Design review of a nanobody against a Saccharopolyspora DUF2188 domain-containing protein

The target is a DUF2188 domain-containing protein from Saccharopolyspora: MAERHVVRDHAEGTWKVVDASTGKTESRTRTQAGAIAEAADKARRTGGGDVVIHGFDGEVNEKRTVAPAT

The starting nanobody, numbered sequentially and not by an antibody scheme, is: QVQLVESGGGVVQPGRSLRLSCAASGFTGFTLNMGWYRQAPGKQRELVASIFSFSGRINYADSVKGRFTISRDNSKNTMYLQMNSLKPEDTAVYYCAKMVLGGGDVDTYWGQGTQVTVSS

The predicted pose of the binder on its target:
């Protein structure tokens, strides 16, 4: 089961989706909501998983568990 | 100064056990995962086992499932690898690694490695 982190990139002024296993950025968006949506979509399409959402300060604010597509 | 220090390697006969430790110090960013990797001479470094820091989910390479167990003690900032039923193909340098979120970039930190040799 996959785990993705939605994090702020302060230097770029963007939000990104990071794969917890590889540390690689899977996508980058202008808004946190956009990054959450992309992370959830990737999770749904790849067998489900968790999306861990960080705030501006880097603290974890929320976790969402995403079911795989039916 | 960040540091990862492995210990517990050695030379053992097939079928025996070893326990590796990886002590972490000086880290301040959010940890994505910690894991054990190994590299045999002439081969590429491969994942052995990992733990996702937030969820605690554990992943193993197929070649070690049922024989190796990864664990952690967060109060000591230490990760362990219990290696049972060791085989000659487990011979390698074992490295611990930590992936850390910095100010927007992910950095991977490695220890110096500890040698595990399984032979008669």
């Amino acid at each position: 089961m996959a785990e993705r982190h939605v994090v702020r990139d302060h230097a770029e002024g963007t939000w990104k989706v990071v794969d917890a296993s590889t540390g690689k950025t899977e996508s980058r968006t202008r808004t946190q909501a956009g990054a959450i949506a992309e992370a959830a979509d990737k999770a749904r399409r790849t067998g489900g998983g968790d999306v861990v959402i960080h705030g501006f300060d880097g603290e974890v604010n929320e976790k969402r568990t995403v079911a795989p597509a039916t | 100064q960040v540091q990862l220090v492995e210990s517990g390697g050695g030379v053992v006969q097939p079928g025996r056990s070893l326990r590796l430790s990886c002590a972490a110090s000086g880290f301040t960013g959010f940890t994505l995962n910690m894991g054990w990797y190994r590299q045999a001479p002439g081969k590429q470094r491969e994942l052995v086992a990992s733990i996702f820091s937030f969820s605690g989910r554990i992943n193993y390479a197929d070649s070690v499932k049922g024989r190796f167990t990864i664990s952690r003690d967060n109060s000591k900032n230490t990760m362990y690898l219990q290696m049972n039923s060791l085989k000659p193909e487990d011979t390698a340098v074992y490295y611990c690694a930590k992936m850390v979120l910095g100010g927007g970039d992910v950095d991977t930190y490695w220890g110096q490695g500890t040698q595990v040799t399984v032979s008669s």

Every structure described here, like every gain, loss or tie, is computed rather than measured.

Introduced into the starting design, which is the first reference, R57Y/V106L produces a large loss in predicted binding. In the reference, R57 in CDR2 lies against target M1 and hydrogen-bonds to its backbone, while V106 in CDR3 rests on target G23. The candidate cannot be placed reliably on the target, so contacts cannot say which swap is responsible. Both are dropped.

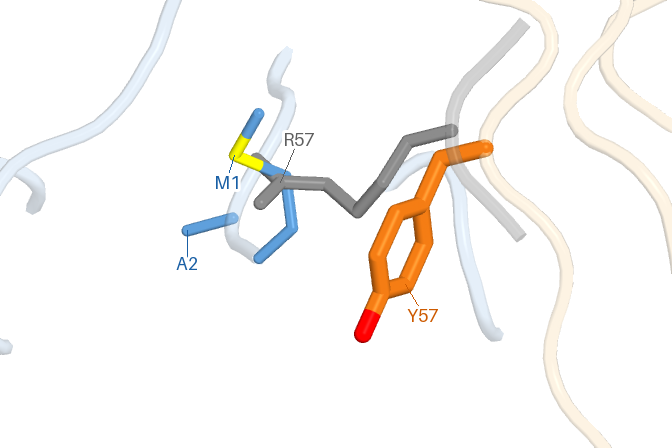
R57Y beside target M1 and A2, with the old side chain gray, the new one orange and target residues blue. These views use one predicted model apiece and draw its polar contacts as dashes; some don't hold up in repeat predictions, and the text doesn't count them.

Once F54L/S55R is made in CDR2, the modelled interaction is undermined. F54 covers target V52, V60 and K63, whereas leucine gives up V60 and touches target E3. R55 trades the serine's hydrogen bond to E3 for a salt bridge with target D50 and a bond to target T65. These new polar links apparently do not repay what is lost, and the reference stays.

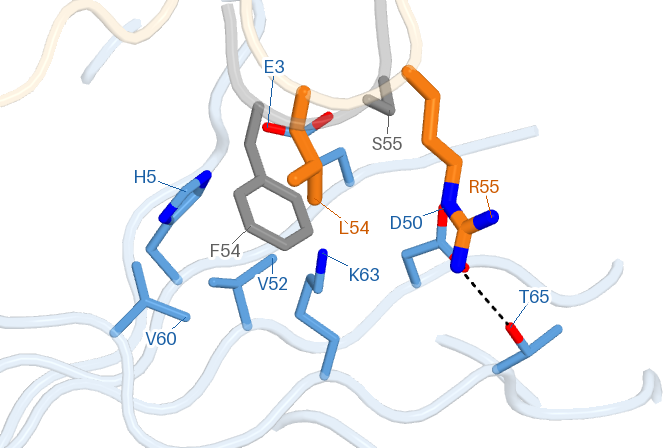
F54L/S55R with target E3, D50, V52, V60, K63 and T65.

The predicted verdict on F30I/F52I is that binding holds steady. In CDR1, F30 touches target H5, H54 and V60, but isoleucine reaches only H54. In CDR2, I52 keeps the phenylalanine's contacts with target E3, A20 and S21, which suggests that a ring is dispensable there. New contacts from binder L32 and F54 may offset the loss at 30. Neither swap is kept.

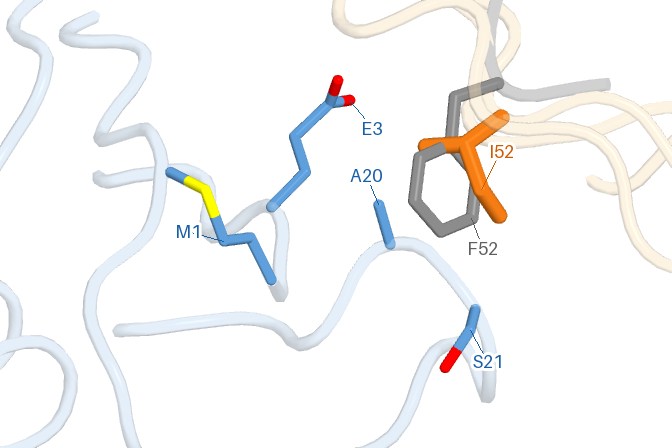
F52I with target M1, E3, A20 and S21.

Put simply, M99S/G103T in CDR3 is expected to make the binder stick less tightly. M99 lies on target S21 and T22, which serine seems too short to reach. T103, like the glycine, only grazes the target around R8 and H10. A salt bridge appears between binder D105 and target K16, but the lost packing plausibly matters more. The reference is unchanged.

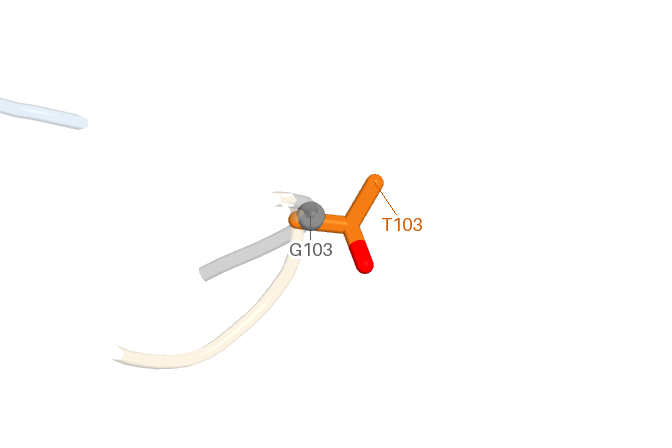
G103T, with no target residue near enough to be drawn.

For the binder carrying R57S, computed association is on par with the reference. Serine loses both the packing and the backbone hydrogen bond at target M1, so this hold on the end of the target chain appears to be worth little. The swap is not adopted.

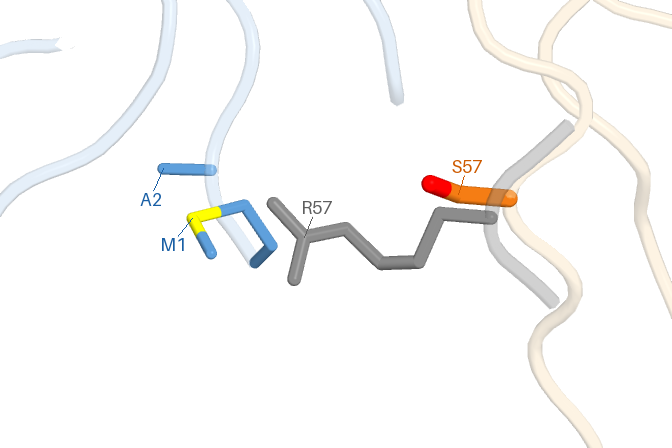
R57S beside target M1 and A2.

With F52E/M99Q, predicted association improves. Q99 replaces the methionine's packing with a hydrogen bond to the backbone of target T22. E52 still touches target A20 and S21, though it brings a negative charge near target E3, and binder F54 gains contact with target E3 and H5. The new contacts may outweigh the repulsion, but neither swap is tested alone. The pair becomes the reference.

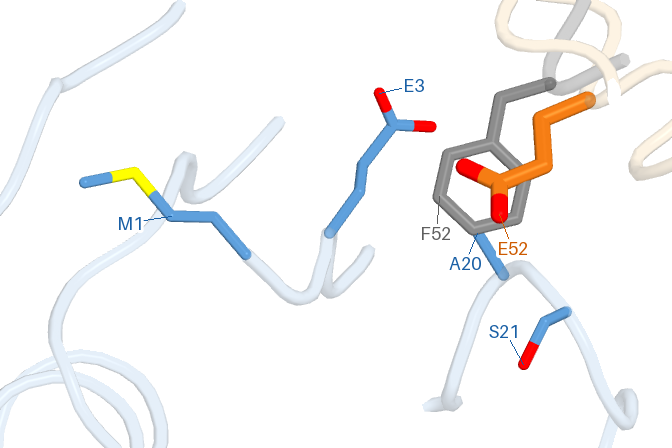
F52E with target M1, E3, A20 and S21.

Introduced into this reference, E52L produces a gain in predicted binding. Leucine keeps the contacts with target A20 and S21 and lies against target E3, where glutamate placed a like charge. The likely benefit is that a neutral, nonpolar side chain fills the spot without repulsion. L52 is carried forward with Q99.

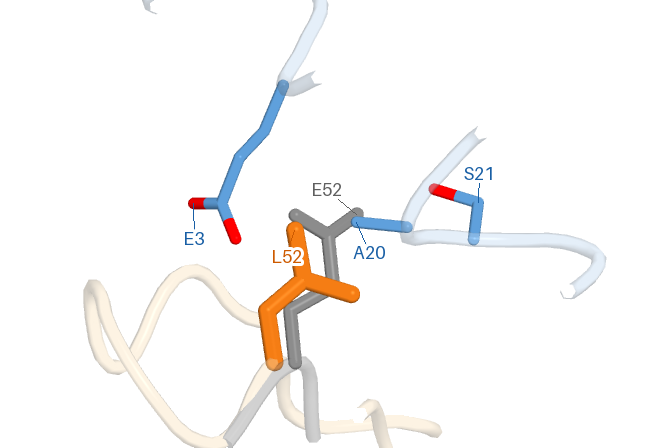
E52L with target E3, A20 and S21.

Once L101I is made in CDR3, the modelled interaction is preserved. Leucine sits on target V7, a strand residue that isoleucine only brushes. The site seems to tolerate either hydrophobic shape, and the reference keeps leucine.

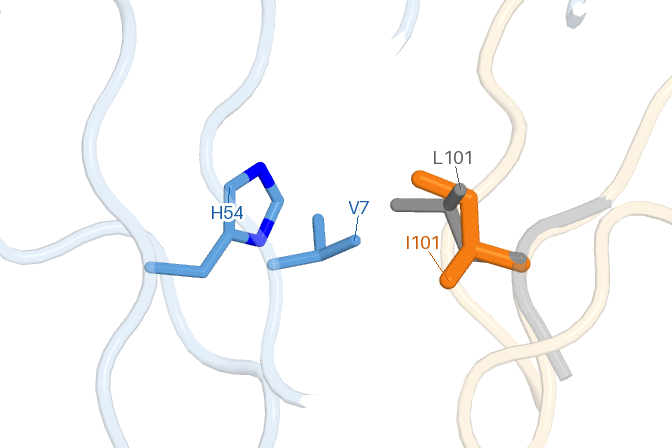
L101I with target V7 and H54.

The computed verdict on T31S in CDR1 is unchanged binding. Neither side chain makes lasting contact with the target, which fits the tie. A backbone hydrogen bond between binder G103 and target H10 disappears at no evident cost. T31 stays.

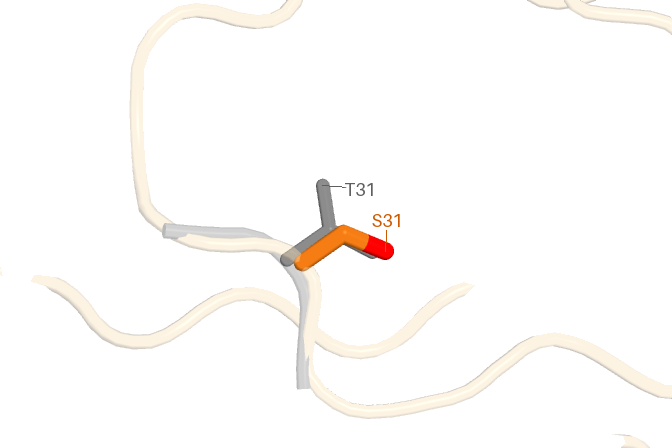
T31S, with no target residue close enough to show.

Put simply, N33S/F54Y is predicted to make the binder stick far less tightly. N33 in CDR1 hydrogen-bonds to the backbone of target A20 and S21, and the shorter serine loses hold of that loop. Y54 retains the ring's contacts with target V52, V60 and K63 and also touches E3. The missing asparagine bonds are the more visible explanation, though a cost from the tyrosine hydroxyl cannot be excluded. Both swaps are dropped.

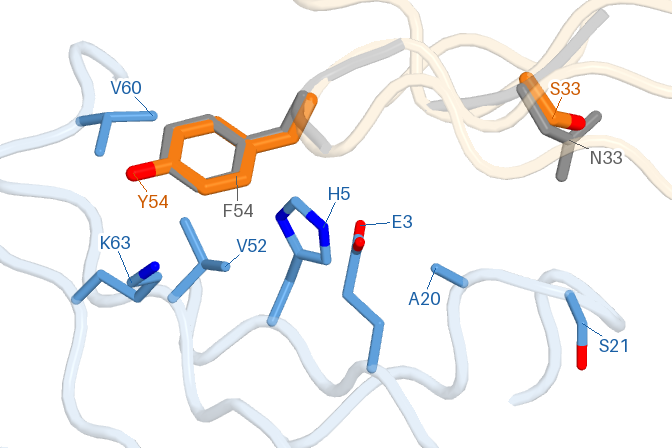
N33S/F54Y with target E3, A20, S21, V52, V60 and K63.

For the binder carrying R57S, now alongside L52 and Q99, predicted association matches the reference. The contacts with target M1 vanish as before, supporting the view that they are dispensable. With nothing gained, arginine remains.

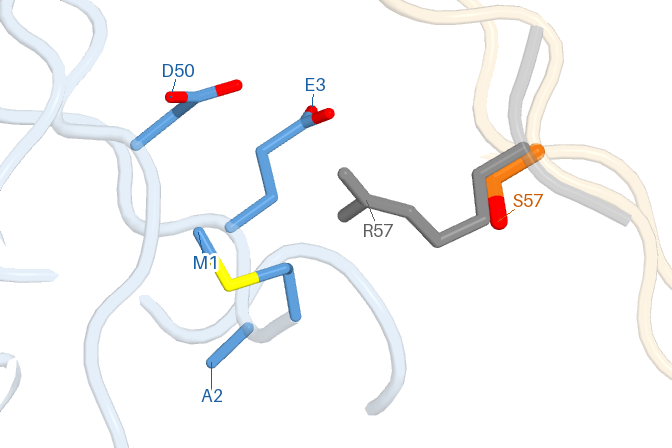
R57S with target M1, A2, E3 and D50.

With N33S/F54L/R57S, modelled association deteriorates sharply. S33 loses the bonds to target A20 and S21, and binder Q99 loses its bond to T22 in the same target loop. L54 keeps target V52 but gives up V60 and K63, while S57 releases target M1. Since R57S alone is neutral in this reference, the damage probably comes from position 33, 54 or both. The candidate is set aside.

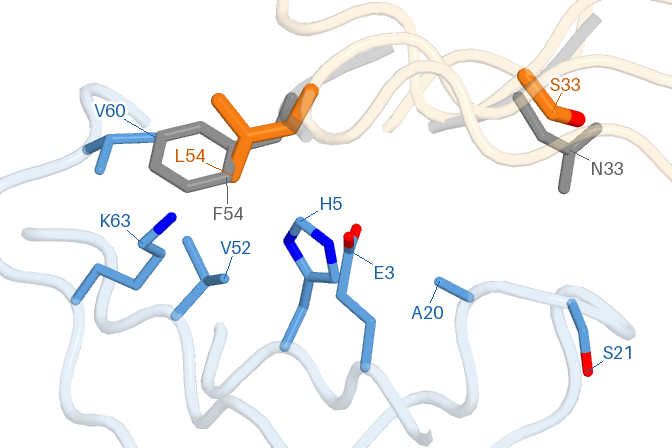
N33S and F54L with target A20, S21, V52, V60 and K63.

Introduced into the reference, Q99I/L101I/G102R produces a gain in computed binding. I99 exchanges the glutamine's hydrogen bond for packing against target T22 and G23, I101 rests on target V7 as leucine did, and position 102 has no stable contact before or after. Nearby, binder G104 gains a backbone-to-backbone hydrogen bond with target R8, and binder V106 reaches target V18, so CDR3 seems better seated as a whole. L101I alone was neutral, which points toward the other swaps or the combination without separating them. All three enter the reference.

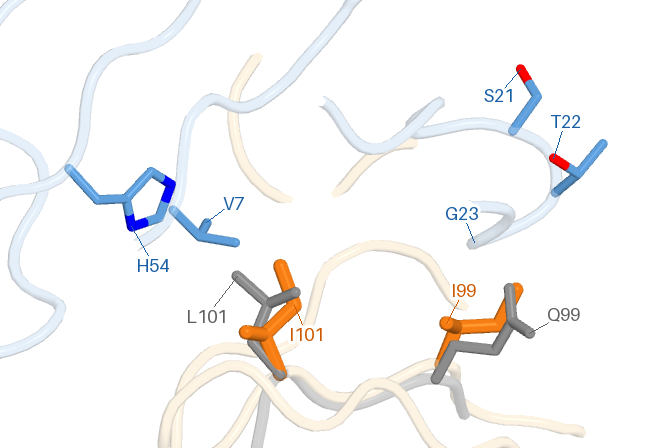
Q99I and L101I with target V7, S21, T22, G23 and H54.

Once L52E/I58T/I99S is made, the predicted interaction is severely undermined. E52 puts a negative charge back beside target E3, where leucine packed, and S99 loses the isoleucine's contacts with target T22 and G23. Position 58 in CDR2 has no lasting target contact either way. Repulsion and lost packing both agree with earlier candidates, although their shares are unknown. None of the swaps is kept.

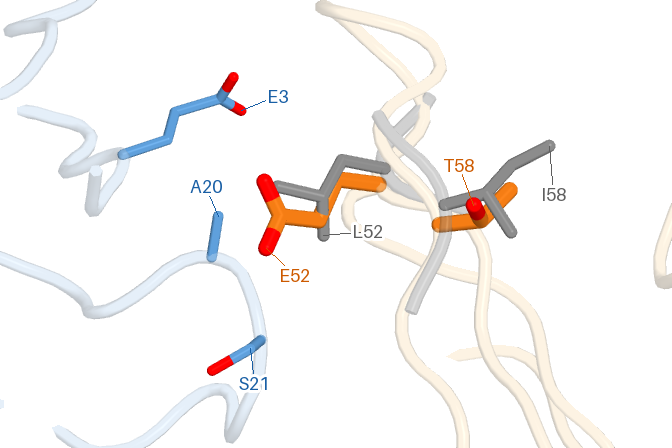
L52E and I58T with target E3, A20 and S21.

The modelled verdict on F54M/S55T is much worse binding. Methionine keeps target V52 and K63 but loses E3 and V60, while threonine preserves the serine's hydrogen bond to E3. The backbone bonds from binder G103 and G104 to target H10 and R8 also disappear. A flexible chain may cover this patch less well than a flat ring, though the extra methyl at 55 could contribute. The reference stands.

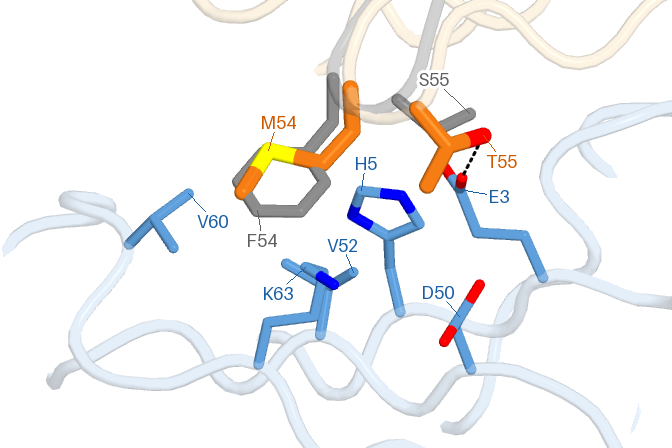
F54M/S55T with target E3, V52, V60 and K63.

Put simply, F30H/L32V in CDR1 is expected to loosen the binder's grip greatly. H30 keeps target H54 and V60 but loses H5, while V32 touches target H5 and A20 as leucine did. Elsewhere, binder F54 and I101 pick up target H5, F54 leaves target K63, and the CDR3 backbone bonds to target R8 and H10 are lost. A more polar ring with a shorter neighbor may shift how the binder sits. Both swaps are discarded.

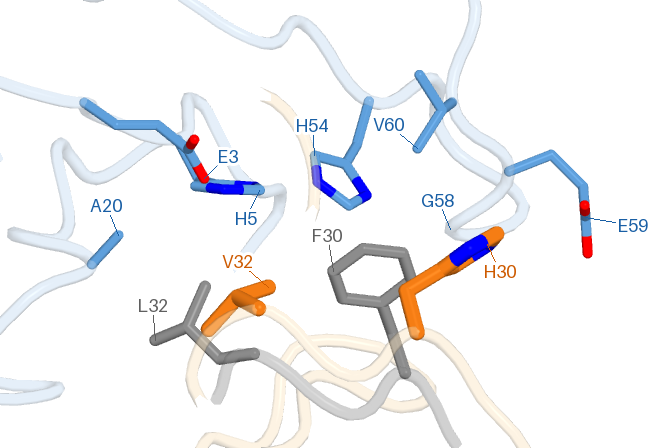
F30H/L32V with target H5, A20, H54 and V60.

For the binder carrying I101R, predicted association is strongly disfavored relative to the reference. Arginine still touches target V7 and adds a hydrogen bond to the backbone of target R8. However, binder G103 and G104 lose their backbone bonds to target H10 and R8, and binder L32 leaves target A20. A long, charged side chain seems to unsettle the loop where leucine and isoleucine both fit. I101 stays.

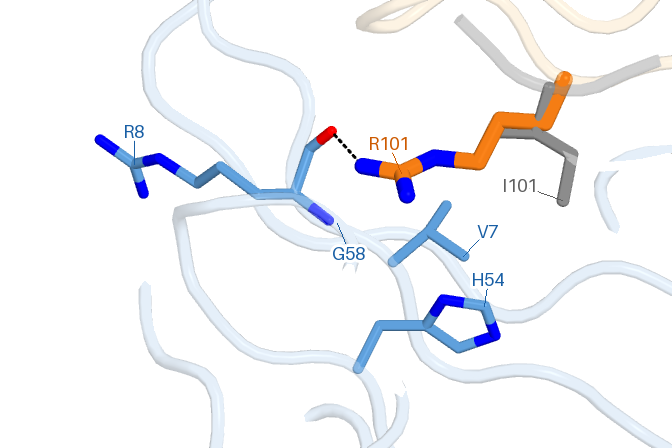
I101R with target V7, R8, H54 and G58.

The best design overall carries F52L/M99I/L101I/G102R relative to the start. It is predicted to bind far better than the starting nanobody, and its interface is modelled with confidence. Its sequence is: QVQLVESGGGVVQPGRSLRLSCAASGFTGFTLNMGWYRQAPGKQRELVASILSFSGRINYADSVKGRFTISRDNSKNTMYLQMNSLKPEDTAVYYCAKIVIRGGDVDTYWGQGTQVTVSS

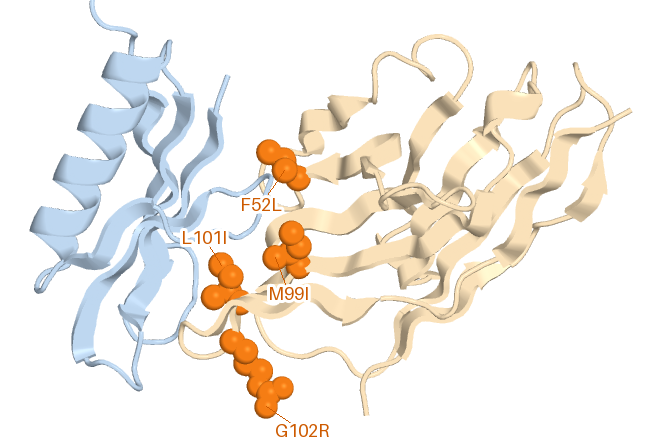
The whole final complex, with the target pale blue, the binder pale orange and side chains that differ from the start as orange spheres.

The predictions favor a binder that covers the target's strands with hydrophobic side chains: F30 on target H5, H54 and V60, L32 on target H5 and the nearby loop residue A20, F54 across target E3, V52, V60 and K63, and isoleucine or leucine at 101 on target V7. Along the target loop from A20 to G23, they favor leucine at 52, asparagine at 33 to bond with the backbone, and a side chain at 99 large enough to reach, such as isoleucine. Binder S55 bonds to target E3, V106 rests on target V18 and G23, and the backbone of G103 and G104 pairs with target H10 and R8. Serine is tolerated at binder positions 31 and 57.

Single swaps argue against glutamate at 52, beside target E3, and especially against arginine at 101. The predictions also disfavor serine at 33 or 99, replacements for F54, and the pairs F30H/L32V and R57Y/V106L, although these warnings rest on swaps made together. A new salt bridge or hydrogen bond is no assurance of better predicted binding when existing packing or backbone bonds are given up.